Scientist: The target is an SCP domain-containing protein from Deinococcus puniceus: MPALPPVPAAAPSRAESELLALVNEFRTSGTLYGDASLRVGTCAAAFSPRPPLGSAAPLAAAAQSHANYLGFNPYSGHSEVGGRPYFTGIGPAERLQVAHLPNAFAGLWPHLAAWGETAAYGYPTARSVLAAWLASPLHCAVLMNPEMTHVGVAYMDSSAAINHHVWVQVFAAYH

The starting binder is this nanobody: QVQLQESGGGLVQPGGSLRLSCAASGTTIRRRPFGWYRQAPGKERELVASISRAGTIQYAESVEGRFTISRDNVKNTLYLQMNSLKPEDTAMYYCRDEFTLSWGQGTQVTVSS

Modelled complex:
């Protein structure tokens, strides 16, 4: 697989930096802040280390757009409705395609082999949203997928939003 | 020219099953990203299931554990197996080529007693 060009990610917020660090701690060690209890009864119970994920700016952009959509519209999981504020694509594949349109990222698009998205709201901390995702078999499988190479994360909360503490992760395998 | 034709919809009782097919022409299903979407009357189109180039699958929470997306590379056909159907699954179902963003024509699923 050709080396991906070095594309600087947008600077994450403190919450987003914590989420990224915890995702990579769990993938590599099976712990969150050193606590292994969240492996029990999850897709990671028979834990083996996964490679840590790199950051990629188009993934972060896709995650932020969807987090904004989910915050300001009726919650719709992985879907968006055209014509509403912050719409960028009806599903994750379209949003990823849009996120790769800028010339700086267009060279990555042909290498995108796989993706997954996790979304939630109402969890005030990165640890709490990760615990919820790990407890969900399909979300756990996306997070622990050993084929994924990069992730983009977003946290959105605003007094003007209708859904609070919105978290989105967009995973990709670039090969 | 990519063309997608859905089939397999119909009227079914709650708890029943249907398998939708999406026959592709002008492209291969193999190693190509596809999705199933649905649109209920008076509602907006929403993602139901997706399969990536590498075969990674993701489902909407509302259908998790009940629906299964798959592809048959020999028949060049995408499938959506729908089990334990509920009235809220009533919708027009569309397959979509996620590389070209092309839609099929749709097939109606109606879940009613």
């Amino acid at each position: 697989m050709p080396a991906l060009p070095p594309v600087p990610a947008a600077a994450p917020s403190r919450a987003e930096s914590e989420l990224l660090a915890l995702v990579n701690e769990f993938r590599t060690s099976g712990t969150l802040y050193g606590d292994a209890s969240l492996r029990v009864g999850t897709c990671a119970a028979a834990f083996s280390p996964r490679p840590p994920l790199g950051s990629a700016a188009p993934l972060a952009a896709a995650a932020q757009s969807h987090a904004n959509y989910l915050g300001f519209n009726p919650y719709s999981g992985h879907s968006e409705v055209g014509g509403r504020p912050y719409f960028t694509g009806i599903g994750p594949a379209e949003r990823l395609q849009v996120a790769h349109l800028p010339n700086a990222f267009a060279g990555l698009w042909p290498h995108l082999a796989a993706w997954g998205e996790t979304a939630a709201y109402g969890y005030p901390t990165a640890r709490s949203v990760l615990a919820a995702w790990l407890a969900s078999p399909l979300h756990c499988a996306v997070l622990m997928n050993p084929e994924m190479t990069h992730v983009g994360v977003a946290y959105m909360d605003s007094s003007a939003a209708i859904n609070h503490h919105v978290w989105v992760q967009v995973f990709a395998a670039y090969h | 020219q990519v063309q997608l034709q859905e089939s397999g919809g119909g009227l079914v009782q709650p708890g029943g099953s249907l398998r939708l097919s999406c026959a592709a022409s002008g492209t291969t299903i193999r190693r190509r990203p596809f999705g199933w979407y649905r649109q209920a009357p008076g509602k907006e189109r929403e993602l139901v299931a997706s399969i990536s180039r590498a075969g990674t699958i993701q489902y909407a929470e509302s259908v998790e554990g009940r629906f299964t997306i798959s592809r048959d590379n020999v028949k060049n056909t995408l499938y959506l197996q729908m089990n334990s159907l509920k009235p809220e699954d009533t919708a027009m179902y569309y397959c979509r080529d996620e590389f070209t963003l092309s839609w099929g024509q749709g097939t109606q699923v109606t879940v009613s007693s």

Colleague: Every structure and binding effect here is a model's prediction, and none is an experimental result.

Scientist: Numbering sequentially along each chain, the first candidate has tyrosine in place of the binder's Gln58 and histidine in place of Arg96. What happens?

Colleague: It is a large predicted loss. Gln58, in CDR2, hydrogen-bonds to the target's His78 and Glu117 backbone, while Arg96, in CDR3, forms a salt bridge with target Glu94. The candidate cannot be placed reliably on the target, and neither mutation can be singled out.

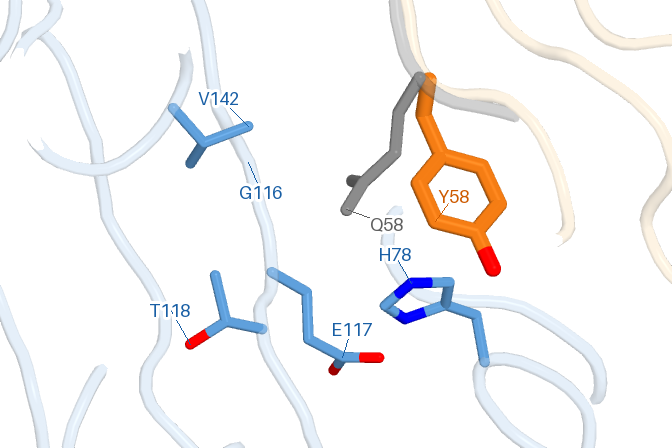
Tyrosine (orange) in place of Gln58 (gray), with target residues including His78, Glu117 and Val142 in blue. Dashes in these pictures mark polar contacts in a single prediction; the text goes by what most predictions agree on, which may be fewer bonds.

Scientist: What about glutamine in place of Pro33, in CDR1?

Colleague: That is predicted to bind more weakly. Pro33 rests against target Trp115. Glutamine keeps that contact and adds a hydrogen bond to the tryptophan's backbone, but the binder shifts, and its Tyr37 and Arg45 leave target Ile90. That may outweigh the new bonds, including those to target Glu147.

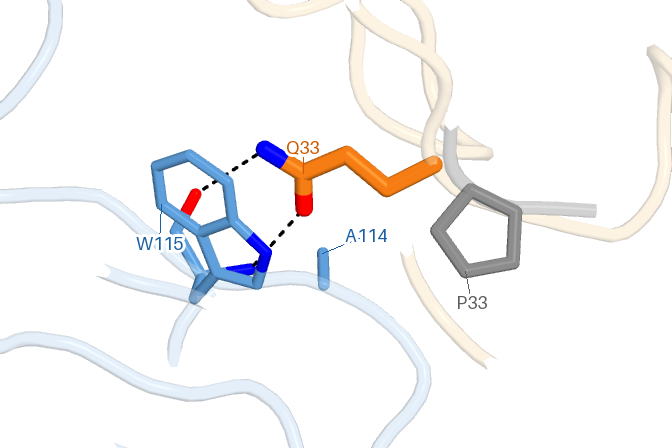
Glutamine in place of Pro33, beside target Ala114 and Trp115.

Scientist: And alanine in place of Pro33, with glutamine in place of Ser52 in CDR2?

Colleague: The pair is predicted to be deleterious. Both positions still touch target Trp115, and Gln52 bonds to its backbone. However, binder residues 53 and 54 lose hydrogen bonds to target Pro110 and Ala113 respectively, so the loop may sit less well.

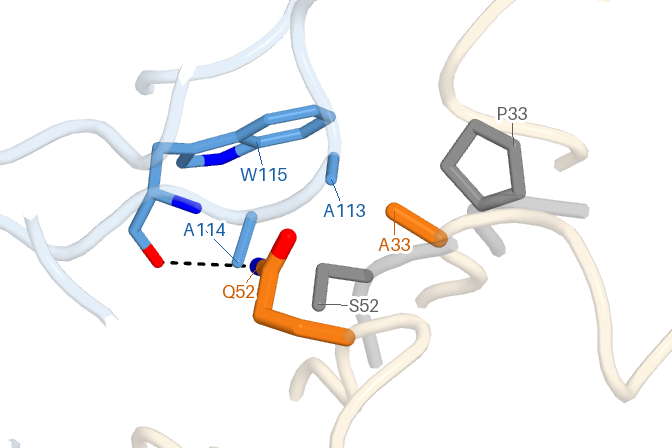
Glutamine in place of Ser52 and alanine in place of Pro33, with target Ala113, Ala114 and Trp115.

Scientist: How about arginine in place of Gln58, asparagine in place of Tyr59 and lysine in place of Arg96?

Colleague: By the model, it is much less likely to bind. Tyr59 only grazes target His78, so disturbing Gln58's hydrogen bonds or Arg96's salt bridge seems the likelier cause, although lysine keeps the charge. No trustworthy complex emerges to settle it.

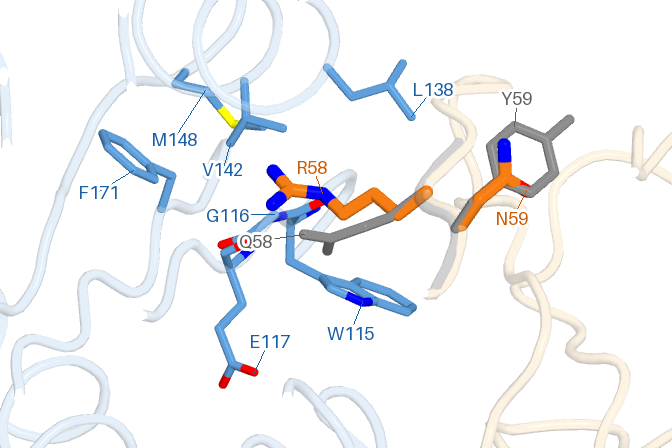
Arginine in place of Gln58 and asparagine in place of Tyr59, overlaid on the incumbent's pose near target Glu117, Leu138 and Val142.

Scientist: Suppose we have glutamate in place of Gln58, glutamine in place of Glu98 and phenylalanine in place of Leu101?

Colleague: That is expected to be a far weaker binder. In the incumbent, still the starting design, CDR3's Glu98 touches target Ala93, and Leu101 lies against target Glu94 and Gln97. A negative charge at 58 might be unwelcome near target Glu117, but the candidate's placement is too uncertain to tell.

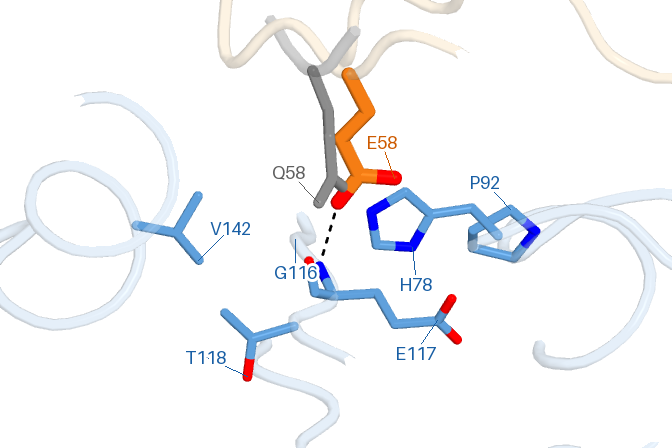
Glutamate in place of Gln58, near target His78, Glu117 and Val142.

Scientist: What does phenylalanine in place of Tyr59 do alone?

Colleague: It is predicted to be beneficial and becomes the incumbent. Tyrosine hardly reaches the target, whereas phenylalanine settles against target Leu138. Dropping the hydroxyl plausibly suits that nonpolar neighbor.

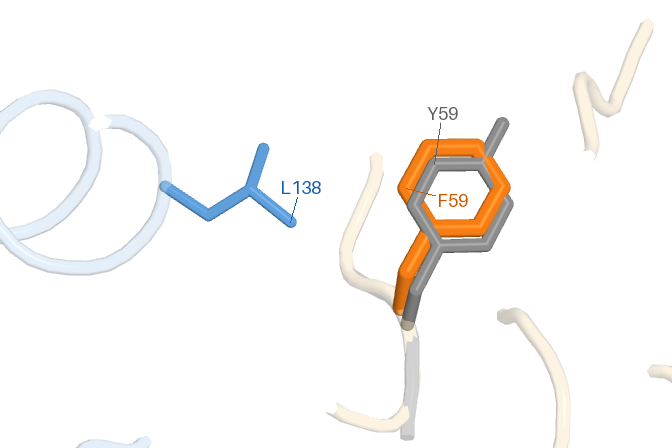
Phenylalanine in place of Tyr59, beside target Leu138.

Scientist: From there, what about serine in place of Ala54, methionine in place of Phe99 and tyrosine back in place of Phe59?

Colleague: This is predicted to bind more tightly, and all three carry forward. Ser54 keeps alanine's backbone pairing with target Ala113 and adds hydrogen bonds to that backbone and to target Glu147, which binder Thr56 now also engages. Met99 retains a backbone bond to target Gln97 but loses the contact with target Trp109, and Tyr59 gives up target Leu138. The new polar bonds may explain the gain, though serine's effect is not isolated.

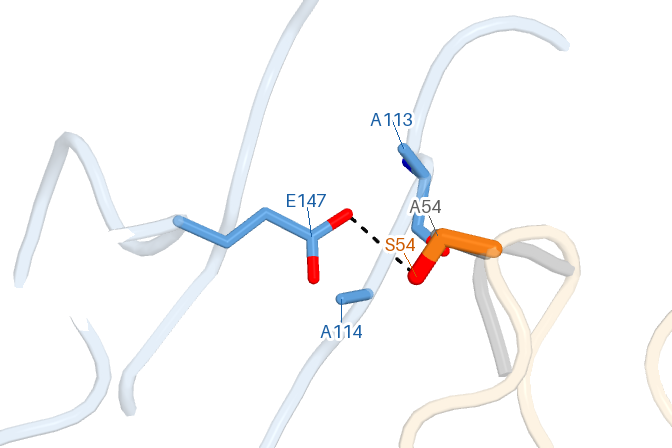
Serine in place of Ala54, with target Ala113, Ala114 and Glu147.

Scientist: And leucine in place of Pro33, glycine in place of Ser52 and leucine in place of Glu98?

Colleague: Together they are predicted to be strongly deleterious. The incumbent's residues touch target Trp115, Ala114 and Ala93, and Ser52 now bonds to the backbone of target Ala113. Glycine removes that hydroxyl and may loosen the loop, but there is no dependable bound structure to check.

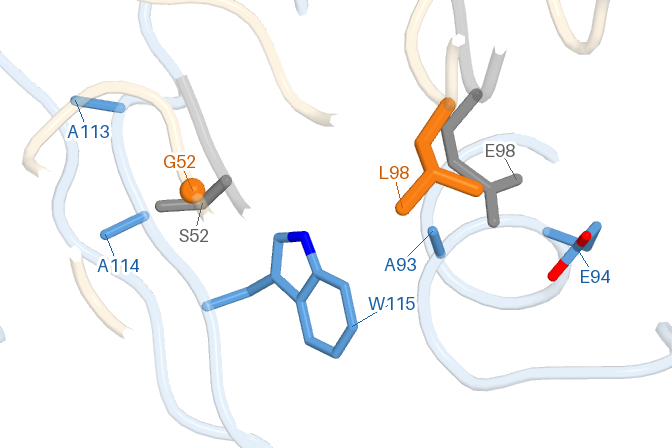
Leucine in place of Glu98 and glycine in place of Ser52, near target Ala93, Ala113 and Trp115.

Scientist: How does alanine in place of Pro33 fare with tyrosine in place of Arg53?

Colleague: It is predicted to bind much more weakly. Ala33 still meets target Trp115, and Tyr53 preserves the backbone pairing with target Ala113. Binder Ser52 loses its bond to that alanine, but this hardly explains so large a drop.

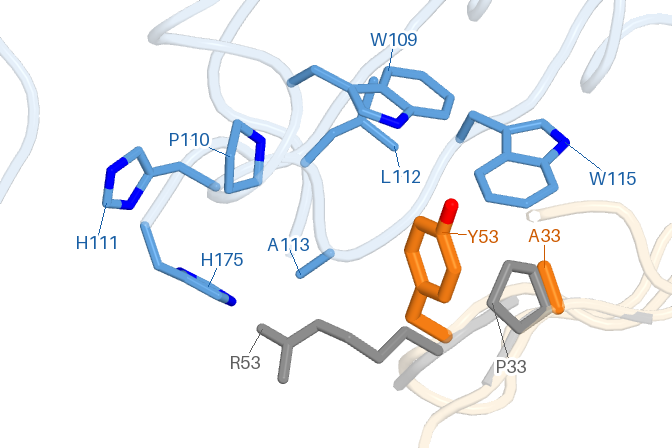
Tyrosine in place of Arg53 and alanine in place of Pro33, near target Pro110, Ala113 and Trp115.

Scientist: What about just phenylalanine in place of Leu101?

Colleague: That is predicted to be neutral, so the incumbent stays. The ring keeps leucine's contacts with target Glu94 and Gln97 and reaches target Ala93, while binder Met99 loses its backbone bond to that glutamine. The effects may cancel.

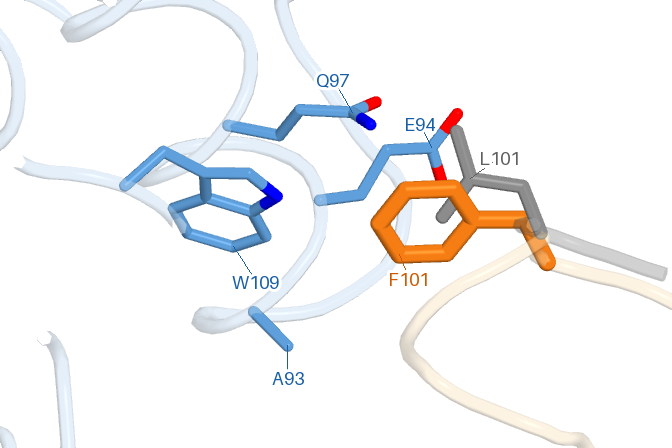
Phenylalanine in place of Leu101, near target Ala93, Glu94 and Gln97.

Scientist: And isoleucine in place of Leu101?

Colleague: There the predicted loss is large. Isoleucine touches target Glu94 but no longer Gln97. Branching next to the backbone may fit poorly where leucine and phenylalanine both serve, though the visible change is small for such an effect.

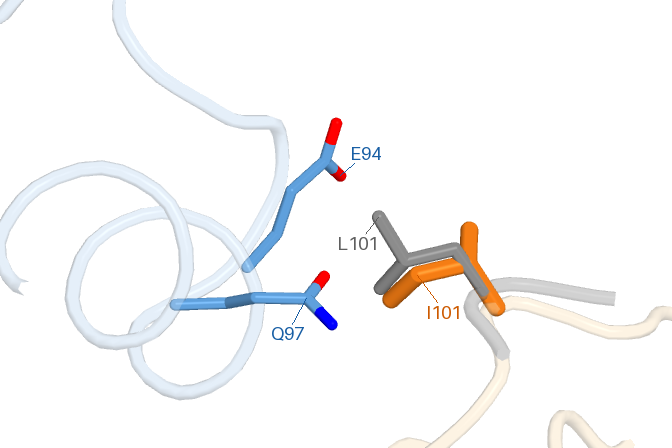
Isoleucine in place of Leu101, beside target Glu94 and Gln97.

Scientist: What comes of phenylalanine in place of Arg53 and asparagine in place of Met99?

Colleague: Predicted binding is about unchanged, and neither is kept. Both positions hold their hydrogen bonds, to target Ala113 and Gln97, through the backbone, which may explain the tolerance. Added contacts, including Phe53 with target Trp115 and binder Glu61 with target His139, bring no net gain.

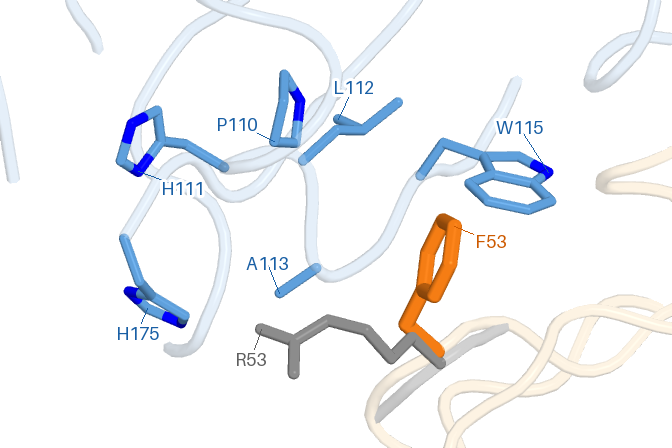
Phenylalanine in place of Arg53, near target Pro110, Ala113 and Trp115.

Scientist: What if asparagine in place of Met99 comes with histidine in place of Arg96?

Colleague: That candidate is far less likely to bind, by the model. Asn99 keeps its backbone bond, but His96 makes no lasting contact, so the salt bridge to target Glu94 disappears. Binder Leu101 also leaves target Gln97, and a new bridge from binder Glu44 to target Arg84 does not compensate. Since the previous candidate tolerates Asn99, suspicion falls on the shorter, mostly uncharged histidine.

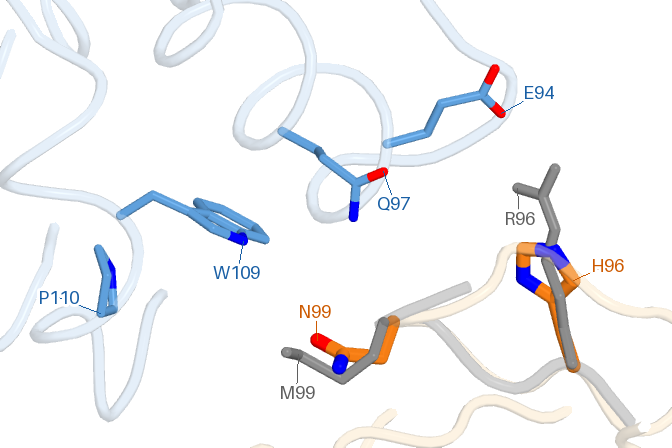
Asparagine in place of Met99 and histidine in place of Arg96, near target Glu94, Gln97 and Trp109.

Scientist: How about leucine in place of Ile57 and phenylalanine in place of Gln58?

Colleague: This is expected to be a stronger binder and becomes the incumbent. Phenylalanine trades glutamine's bond to the backbone of target Glu117 for broader contact with target His78, Gly116, Glu117 and Val142. Binder Thr56 also reaches target Ala114, and binder Glu64 bonds to the backbone of target Leu138. Neither residue at 57 engages the target consistently, so the ring is the likelier contributor, though leucine could help indirectly.

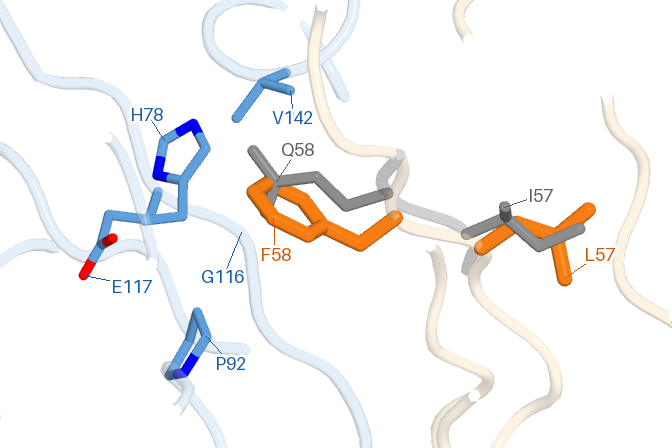
Phenylalanine in place of Gln58 and leucine in place of Ile57, near target His78, Gly116, Glu117 and Val142.

Scientist: And aspartate in place of Thr56, glycine in place of Phe58 and aspartate in place of Glu98?

Colleague: The model expects a much weaker binder, with no convincing placement. Glycine removes the ring, Asp56 could repel threonine's partner, target Glu147, and the shorter Asp98 might disturb contacts with target Ala93 and Gln97. Any of these could contribute.

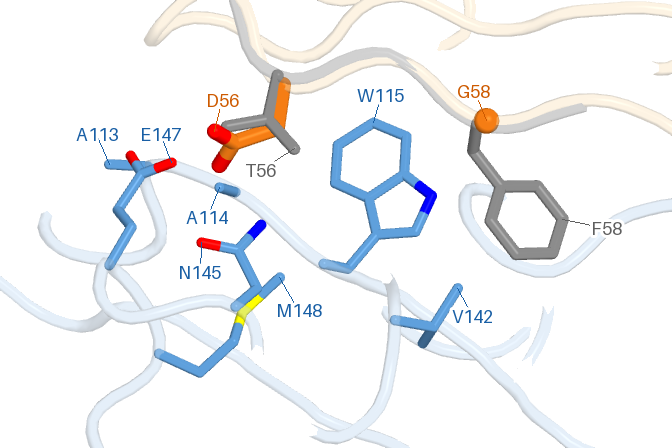
Glycine in place of Phe58 and aspartate in place of Thr56, overlaid on the incumbent's pose near target Ala114, Val142 and Glu147.

Scientist: What about phenylalanine in place of Arg53, leucine in place of Phe58 and proline in place of Arg96?

Colleague: It is a large predicted loss, and the bound arrangement is unresolved. Phe53 is tolerated in an earlier candidate, which points toward the other mutations. Leucine offers target His78 and Val142 less surface than the ring, while proline cannot bridge to target Glu94 and may distort CDR3.

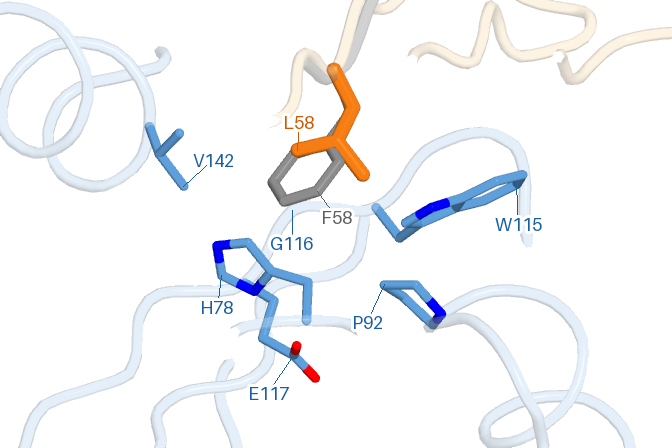
Leucine in place of Phe58, overlaid on the incumbent's pose near target His78, Glu117 and Val142.

Scientist: Which design is best overall?

Colleague: The incumbent, carrying Ser54, Leu57, Phe58 and Met99, is predicted to bind far more tightly than the start, with a confidently modelled interface: QVQLQESGGGLVQPGGSLRLSCAASGTTIRRRPFGWYRQAPGKERELVASISRSGTLFYAESVEGRFTISRDNVKNTLYLQMNSLKPEDTAMYYCRDEMTLSWGQGTQVTVSS

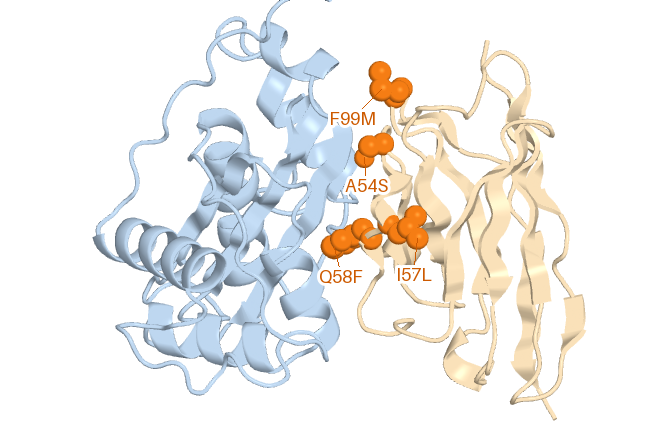
The final complex, with the target pale blue, the binder pale orange and side chains that differ from the start as orange spheres.

Scientist: So what does this target want from a binder?

Colleague: The predictions favor a CDR2 that follows the target strand from Ala113 to Glu117. Binder positions 53 and 54 pair with its backbone, small hydroxyl side chains at 52, 54 and 56 bond to target Ala113 or Glu147, and phenylalanine at 58 covers target His78 and Val142.

Elsewhere they favor proline at 33 against target Trp115, arginine at 96 opposite target Glu94, and leucine or phenylalanine at 101. The framework's Tyr37 and Trp103 flank target Ile90, though no candidate tests them. Positions 53 and 99 appear more permissive.

They argue against isoleucine at 101 and against replacing Pro33 or Arg96. Every candidate with a charged residue, glycine, leucine or tyrosine at 58 is also a large predicted loss, but always alongside other mutations, so those warnings are less certain.